# Reading an antibody interface, mutation by mutation

The target is a T9SS type A sorting domain-containing protein from Barnesiella intestinihominis, possibly just one domain of it.

Target sequence: MRIYPTTVSGELFVCGAESPIYICNLAGHIVSIIDTTEEITVVDMSRLVAGVYLVRTGDKVVRLVKL

The binder is an antibody Fv, numbered sequentially along each chain.

Starting design: VH: EVQLLESGGGLEQPGGSLRLSCVVSGFSIKLQHMNWVRQAPGKGLEWVAIITAFEGSKYHADSVKGRFTISRDDSKNTLFLQMNNLRAEDTAVYYCTTGDLRRPSPSFAFWGQGTLVTVSS VL: DIVMTQSPLSLPVSPGEPASISCRSTQSLLYYDYNYLDWYLQKPGQSPQLLIYLASRRASGVPDRFSGSGSGTYFTLKISRVEAEDFGVYYCVQSLDFLRTFGQGTKLEIK

This is the structural model for those sequences.
């Protein structure tokens, strides 16, 4: 699983994701669930407040900064 | 398979110190919020402390703030609770607990067996 | 702090009867689309075990006789027909705040 960019303002691209993809804040709250995945899954981050998020899919977790 | 194994409990005098350990297997400890929860004999559950995934921000219950410190060593995959200035009311079974890596919502999906701390004169 | 209040604190039931336990919070536990309220069972001499998360979702291996409902500040755990293995202490807990708080516990005991 690979994500880019790791500092994002608009769209996040998630490669090799397992369904579902969870976007979580640092408090552990689910702020978005993406149930449908593709080879490259596009996630809209534009509505999220600035801060640190965790992208979780299958057993993988990646740290992300939203501007 | 996720396993959480607590150790370091024992008998101590008021004002003393103990350090609890929780060895984690089945996932990298950095990836999950890690918690300590305690239960005094015959009483309910009380959350004690949390250390957050990645950033490692630490939060403690008011009842232990300033006396207990949660920490982790990512290279040893081990969670700690440093307990200073112990009081009789700290007598409890202490559990290491965490959520599910695949389902980030539940706070306490996996529990250790607990380790007993007894504080008495 | 978010205070969690359970009712009743003791619930005597006979096997085969239904049971209902309530949990009330001083603040809404709804954030975005999810209520951050879990239910746990602690059987005598055991570590607690997860039953319900996000107010209504059963954990893996939890029988269909357990159901959770509610939103905001009021939540209910129901057991449609109590079995022998269901006796113990039930706890609700909020996970909206980093400072997690448990309800006082409800002891489900044989009538």
């Amino acid at each position: 699983m690979r994500i880019y960019p790791t500092t994002v303002s608009g769209e996040l691209f998630v490669c090799g994701a397992e369904s579902p993809i969870y976007i979580c804040n640092l408090a552990g709250h689910i702020v978005s669930i993406i149930d449908t995945t593709e080879e490259i899954t596009v996630v809209d981050m534009s509505r999220l407040v600035a801060g640190v998020y965790l992208v979780r899919t299958g057993d993988k977790v990646v740290r992300l900064v939203k501007l | 398979e996720v396993q959480l194994l607590e150790s370091g409990g024992g008998l101590e005098q008021p004002g003393g110190s103990l350090r609890l350990s929780c060895v984690v297997s089945g996932f990298s400890i950095k990836l999950q919020h890690m918690n300590w929860v305690r239960q005094a004999p015959g009483k309910g559950l009380e959350w004690v402390a949390i250390i957050t995934a990645f950033e490692g921000s630490k939060y403690h219950a008011d009842s232990v703030k300033g006396r207990f410190t949660i920490s982790r060593d990512d290279s040893k995959n081990t969670l700690f609770l440093q307990m200073n200035n112990l009081r009789a009311e700290d007598t409890a079974v202490y559990y290491c607990t965490t959520g599910d890596l695949r389902r980030p919502s539940p706070s306490f999906a996996f529990w250790g067996q607990g380790t007993l701390v007894t504080v008495s004169s | 702090d978010i205070v969690m209040t359970q009712s009743p604190l003791s619930l005597p039931v006979s096997p085969g009867e239904p049971a209902s336990i309530s949990c009330r919070s001083t603040q809404s536990l709804l954030y975005y689309d999810y209520n951050y309220l879990d239910w746990y069972l602690q059987k005598p001499g055991q570590s607690p075990q997860l039953l319900i998360y996000l107010a209504s979702r059963r954990a893996s291996g939890v029988p269909d006789r357990f159901s959770g409902s509610g939103s905001g500040t009021y939540f209910t755990l129901k057991i449609s027909r109590v079995e022998a293995e269901d006796f113990g202490v039930y706890y609700c807990v909020q996970s909206l705040d980093f400072l997690r708080t448990f309800g006082q516990g409800t002891k489900l005991e044989i009538k």

The target's site includes a stretch from Y22 to I33, with a loop at L26 to I30, and nearby L54, R56, D59, V61 and R63. All structures and binding effects here come from computer prediction, not laboratory measurement. Each trial is compared with the incumbent, the best design so far.

## 1. Heavy R103L

Problem: Heavy R103, in CDR-H3, only grazes target Y22. Does leucine improve the predicted fit?

Solution: Yes, predicted binding improves, and R103L joins the incumbent. L103 makes no steady contact. Heavy R102 gains contact with target D59, while heavy L31 and P104 lose theirs with target R56. Shedding a positive charge near that arginine may help, but the contacts give no clear explanation.

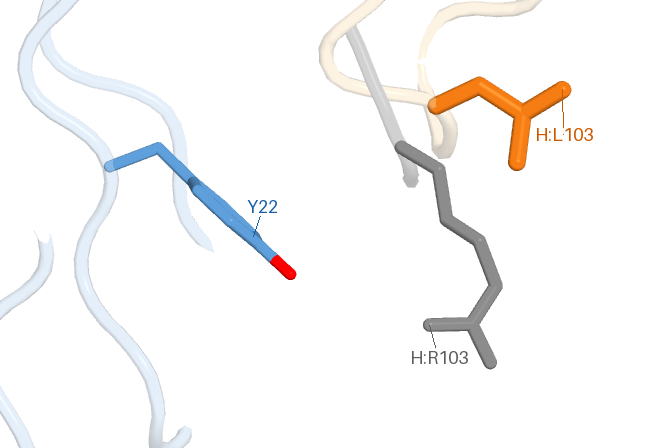
Heavy R103L near target Y22, with the old side chain gray, the new one orange and target residues blue. Throughout, dashed lines are the polar contacts of just the one model drawn; the text follows the consensus of the predictions, so the two can differ.

## 2. Light F98W

Problem: Light F98, in CDR-L3, rests against target L26 and A27. Could tryptophan give a tighter predicted hold?

Solution: No, the modelled hold is looser. W98 touches the same residues, so its extra bulk may simply be awkward to accommodate.

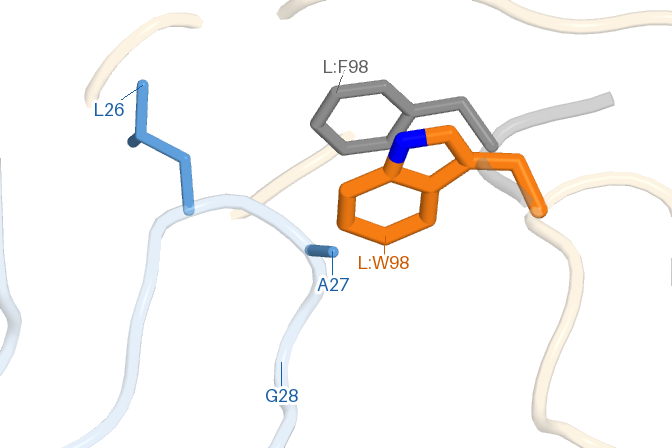
Light F98W with target L26, A27 and G28.

## 3. Heavy P104G

Problem: Heavy P104, in CDR-H3, sits against target Y22 and I30. How does predicted binding shift, if at all, with glycine?

Solution: It shifts downward. G104 only brushes the target, and heavy F54 and E55 lose packing against target R63. Proline probably supplies both a nonpolar surface and loop stiffness, which glycine lacks.

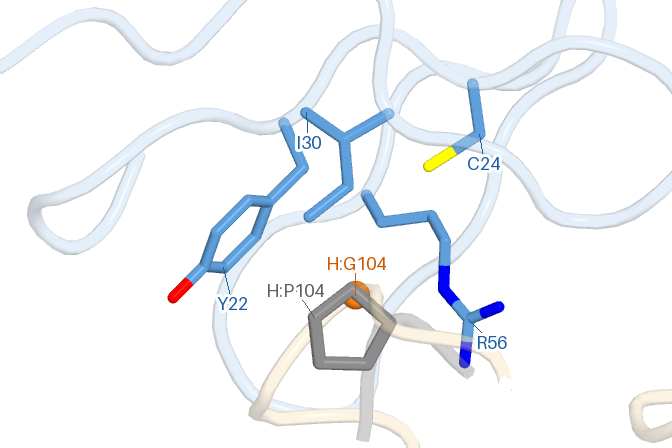
Heavy P104G with target Y22, C24, I30 and R56.

## 4. Light Y36L

Problem: Light Y36, in CDR-L1, leans on target H29 and hydrogen-bonds to the backbone of I30. Does leucine improve modelled complementarity?

Solution: No, predicted binding worsens sharply, and no reliable pose emerges. Leucine has neither the ring nor the hydroxyl, suggesting that one or both anchor this loop.

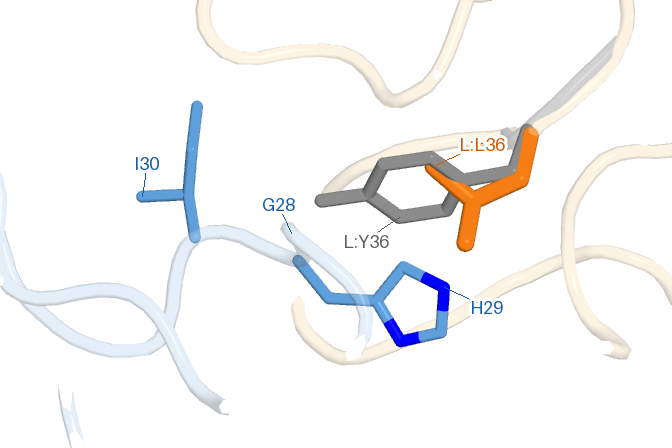
Light Y36L, superimposed on the earlier design's pose, with target G28, H29 and I30.

## 5. Heavy R102H

Problem: Heavy R102, in CDR-H3, touches target D59 and forms a salt bridge with it. Could histidine tighten the predicted hold?

Solution: No, the computed hold loosens. H102 still touches D59, but the salt bridge is gone. Shorter and mostly neutral, histidine is probably a poorer partner for aspartate.

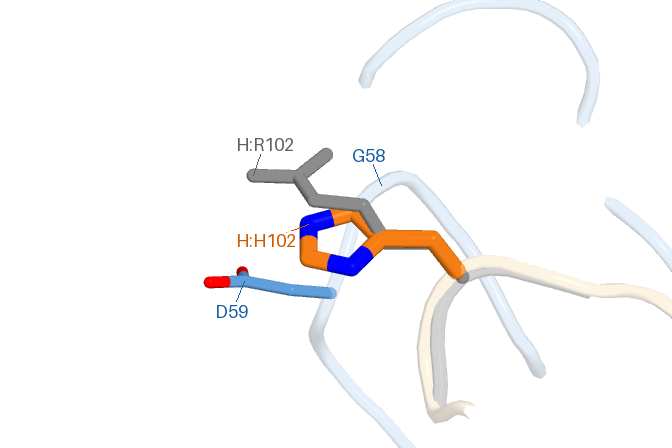
Heavy R102H with target G58 and D59.

## 6. Light Y36Q and L96M

Problem: Light Y36 holds target H29 and I30, while light L96, in CDR-L3, meets H29 through packing and a backbone hydrogen bond. Where do glutamine and methionine take predicted binding?

Solution: It moves downward. M96 preserves leucine's contacts, and Q36 still touches H29 but loses the bond to I30. The salt bridge from heavy R102 to target D59 also goes. Losing tyrosine is a plausible cause, though the mutations are not separated.

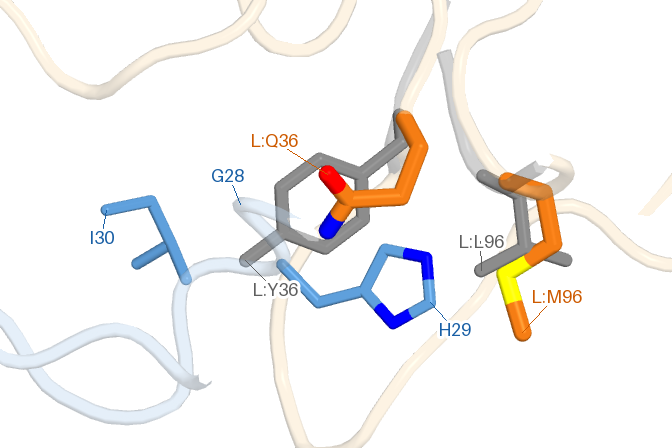
Light Y36Q and L96M with target G28, H29 and I30, the old binder superimposed on the new pose.

## 7. Light S95L

Problem: Light S95, in CDR-L3, hydrogen-bonds through its backbone to target H29. Does leucine improve the predicted fit?

Solution: Yes, modelled binding improves, and S95L is carried forward. The backbone bond survives, heavy H33 gains a hydrogen bond to target A27's backbone, and heavy E55 gains packing with target L26. Leucine adds no contact itself, so it may act by settling neighbouring loops.

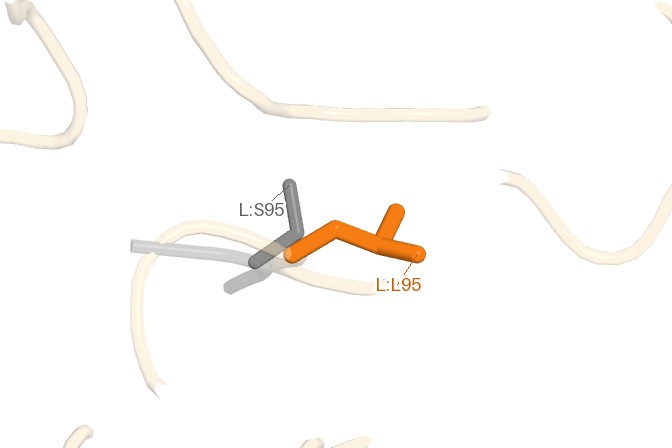
Light S95L, with no target residue close enough to be drawn.

## 8. Heavy L31H and D100K

Problem: Heavy L31, in CDR-H1, rests on target V61, while heavy D100, in CDR-H3, has no steady target contact. Could histidine and lysine give a tighter predicted hold?

Solution: No, the expected hold is far looser, with no dependable pose. Histidine may suit nonpolar V61 poorly, or the charge reversal may disturb CDR-H3. Either could be responsible.

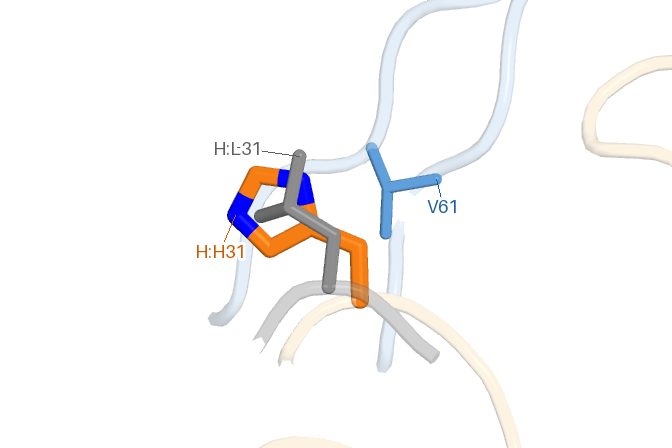
Heavy L31H with target V61.

## 9. Heavy S105T and light F98Y

Problem: Heavy S105, in CDR-H3, skims target G28, and light F98 now packs only against target A27. How does predicted binding respond to threonine and tyrosine?

Solution: It shifts upward, and both mutations enter the incumbent. T105 still skims G28. Y98 touches L26 and A27 and hydrogen-bonds to A27's backbone, while heavy H33 loses its bond there and light L95 its bond to target H29. Tyrosine's hydroxyl is an appealing explanation, but neither mutation is tested alone.

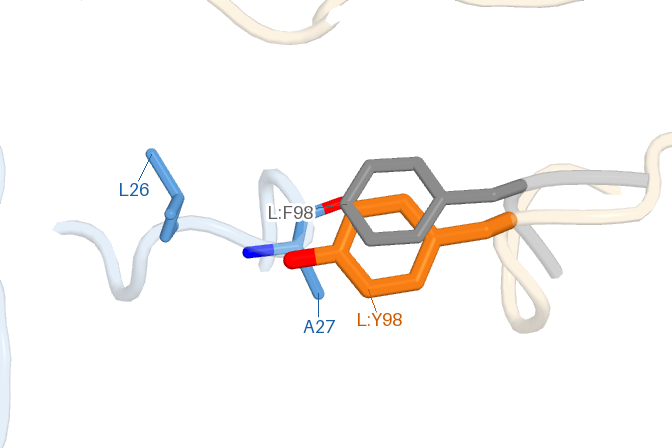
Light F98Y with target L26 and A27.

## 10. Heavy K30D and light Y98L

Problem: Heavy K30, in CDR-H1, has no lasting target contact, while light Y98 engages target L26 and A27. Do aspartate and leucine improve modelled complementarity?

Solution: No, predicted binding worsens. D30 makes no steady contact either, and L98 keeps only packing against A27. This fits a preference for tyrosine, although the charge reversal may contribute.

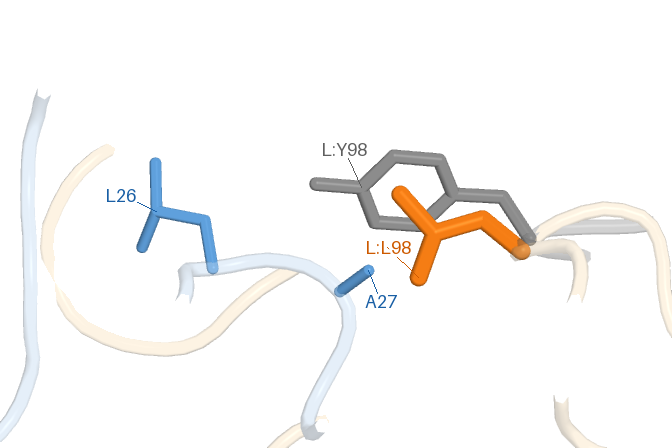
Light Y98L with target L26 and A27.

## 11. Heavy H33W

Problem: Heavy H33, in CDR-H1, touches target L26 and hydrogen-bonds to its backbone. Could tryptophan tighten the predicted hold?

Solution: No, the modelled hold stays similar, so H33 remains. W33 keeps the bond and also reaches target A27, G28 and L54. However, heavy L31 loses target V61 and light L96 loses packing against target H29, so gains and losses may cancel.

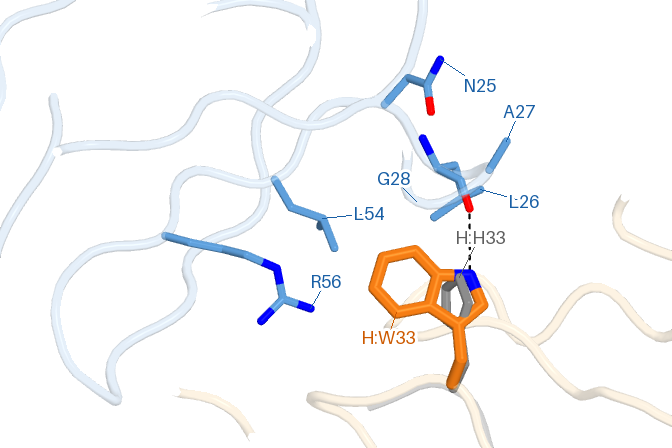
Heavy H33W with target N25, L26, A27, G28, L54 and R56.

## 12. Light Y36I and Y98N

Problem: Light Y36 and Y98 pack along the target's loop and hydrogen-bond to its backbone at I30 and A27, respectively. Which way do isoleucine and asparagine move predicted binding?

Solution: It falls steeply. I36 merely grazes I30, and N98 grazes A27. Both backbone bonds vanish, as does heavy Q32's bond to target R56. The shorter side chains probably cannot reach, though their individual costs are unknown.

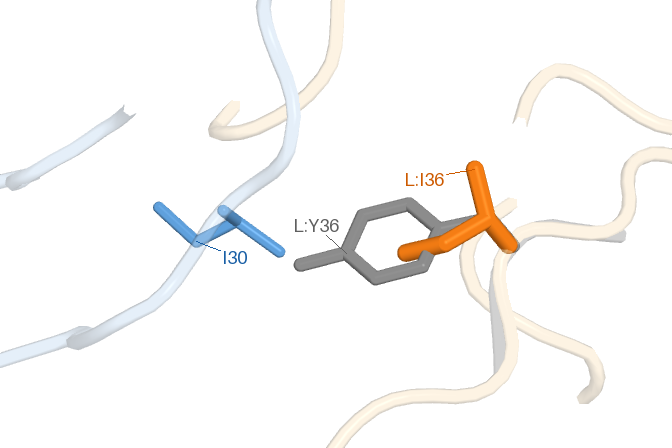
Light Y36I with target I30, the old binder superimposed on the new pose.

## 13. Heavy E55Y and L101E

Problem: Heavy E55, in CDR-H2, touches target L26, V52 and R63, forming a salt bridge with R63. Heavy L101, in CDR-H3, lies against target D59. Do tyrosine and glutamate improve the predicted fit?

Solution: No, computed binding is far worse, and the pose is uncertain. Tyrosine cannot form the salt bridge, and glutamate may repel D59. Either or both could explain the loss.

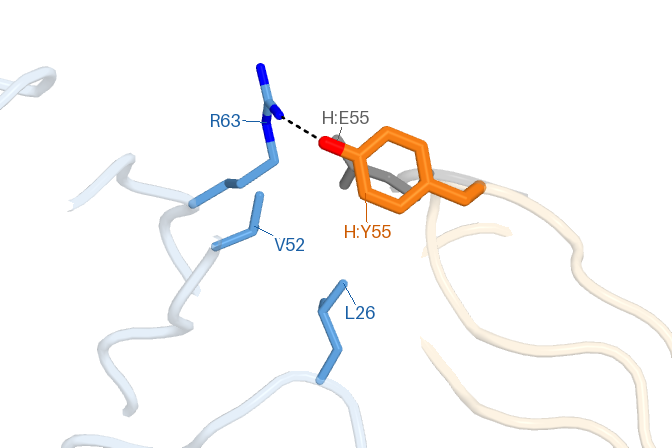
Heavy E55Y with target L26, V52 and R63.

## 14. Heavy P104G

Problem: The incumbent has since acquired light S95L, light F98Y and heavy S105T, and heavy P104 still meets target Y22 and I30. Could glycine now give a tighter predicted hold?

Solution: No, the modelled hold is far looser. G104 again makes only glancing contacts, and packing by heavy H33 on target L26 and heavy E55 on target V52 disappears. Proline's shape seems to matter in both backgrounds.

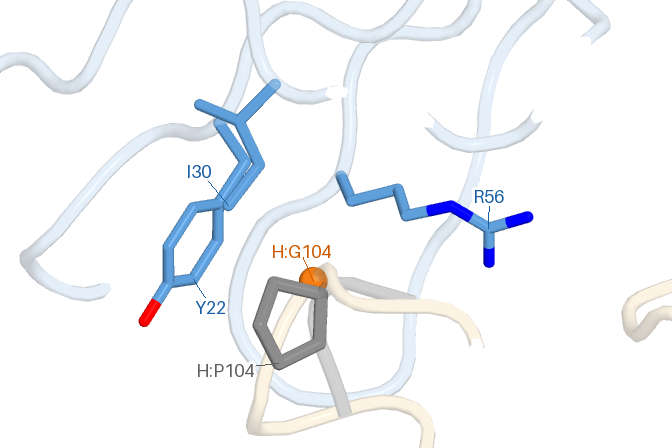
Heavy P104G with target Y22, I30 and R56.

## 15. Heavy F54V

Problem: Heavy F54, in CDR-H2, covers target L54, V61 and R63. How does predicted binding shift with valine?

Solution: It drops sharply. V54 keeps L54 and R63 but misses V61, while heavy Q32 and H33 lose their hydrogen bonds to target R56 and L26. A broad ring probably spans these strands and steadies neighbouring CDR-H1 better than valine can.

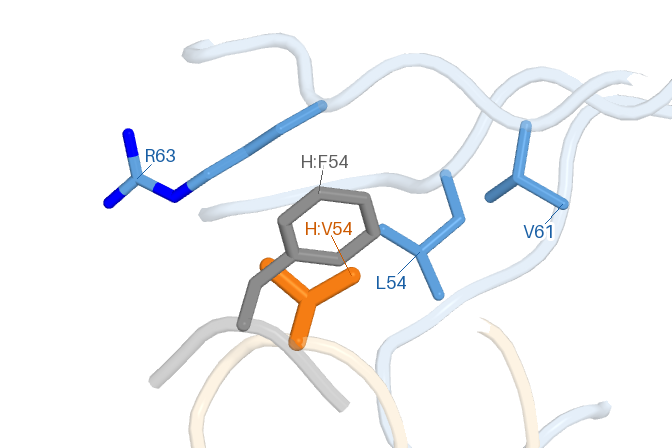
Heavy F54V with target L54, V61 and R63.

## What this target wants

The best design comes from trial 9 and carries heavy R103L and S105T with light S95L and F98Y. It is predicted to bind far better than the start, with a confidently modelled interface.

Final design: VH: EVQLLESGGGLEQPGGSLRLSCVVSGFSIKLQHMNWVRQAPGKGLEWVAIITAFEGSKYHADSVKGRFTISRDDSKNTLFLQMNNLRAEDTAVYYCTTGDLRLPTPSFAFWGQGTLVTVSS VL: DIVMTQSPLSLPVSPGEPASISCRSTQSLLYYDYNYLDWYLQKPGQSPQLLIYLASRRASGVPDRFSGSGSGTYFTLKISRVEAEDFGVYYCVQLLDYLRTFGQGTKLEIK

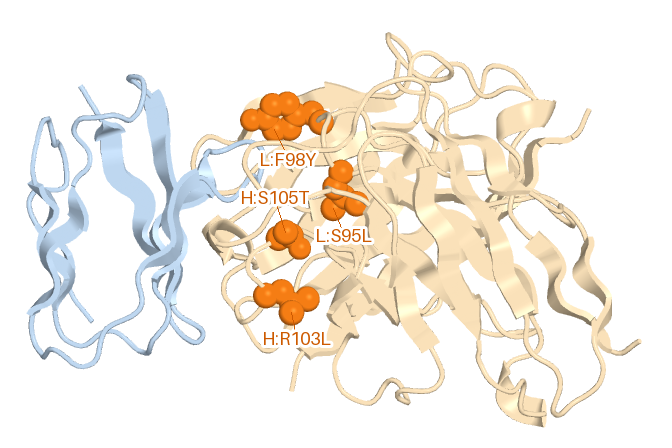
The final complex, with the target pale blue, the binder pale orange and side chains that differ from the start as orange spheres.

The predictions favor tyrosines at light 36 and, less certainly, light 98, packing along the target's loop and bonding to its backbone. They favor a broad aromatic at heavy 54 over target L54 and V61, proline at heavy 104 against target Y22 and I30, and arginine at heavy 102 for target D59. Paired mutations also support keeping glutamate at heavy 55 for target R63 and leucine at heavy 31 for target V61. Leucines at heavy 103 and light 95 appear to help indirectly.

The predictions discourage shrinking the anchoring side chains, breaking salt bridges and, tentatively, placing an acid beside target D59. Bulk alone earns no predicted benefit: tryptophan is neutral at heavy 33 and unfavorable at light 98.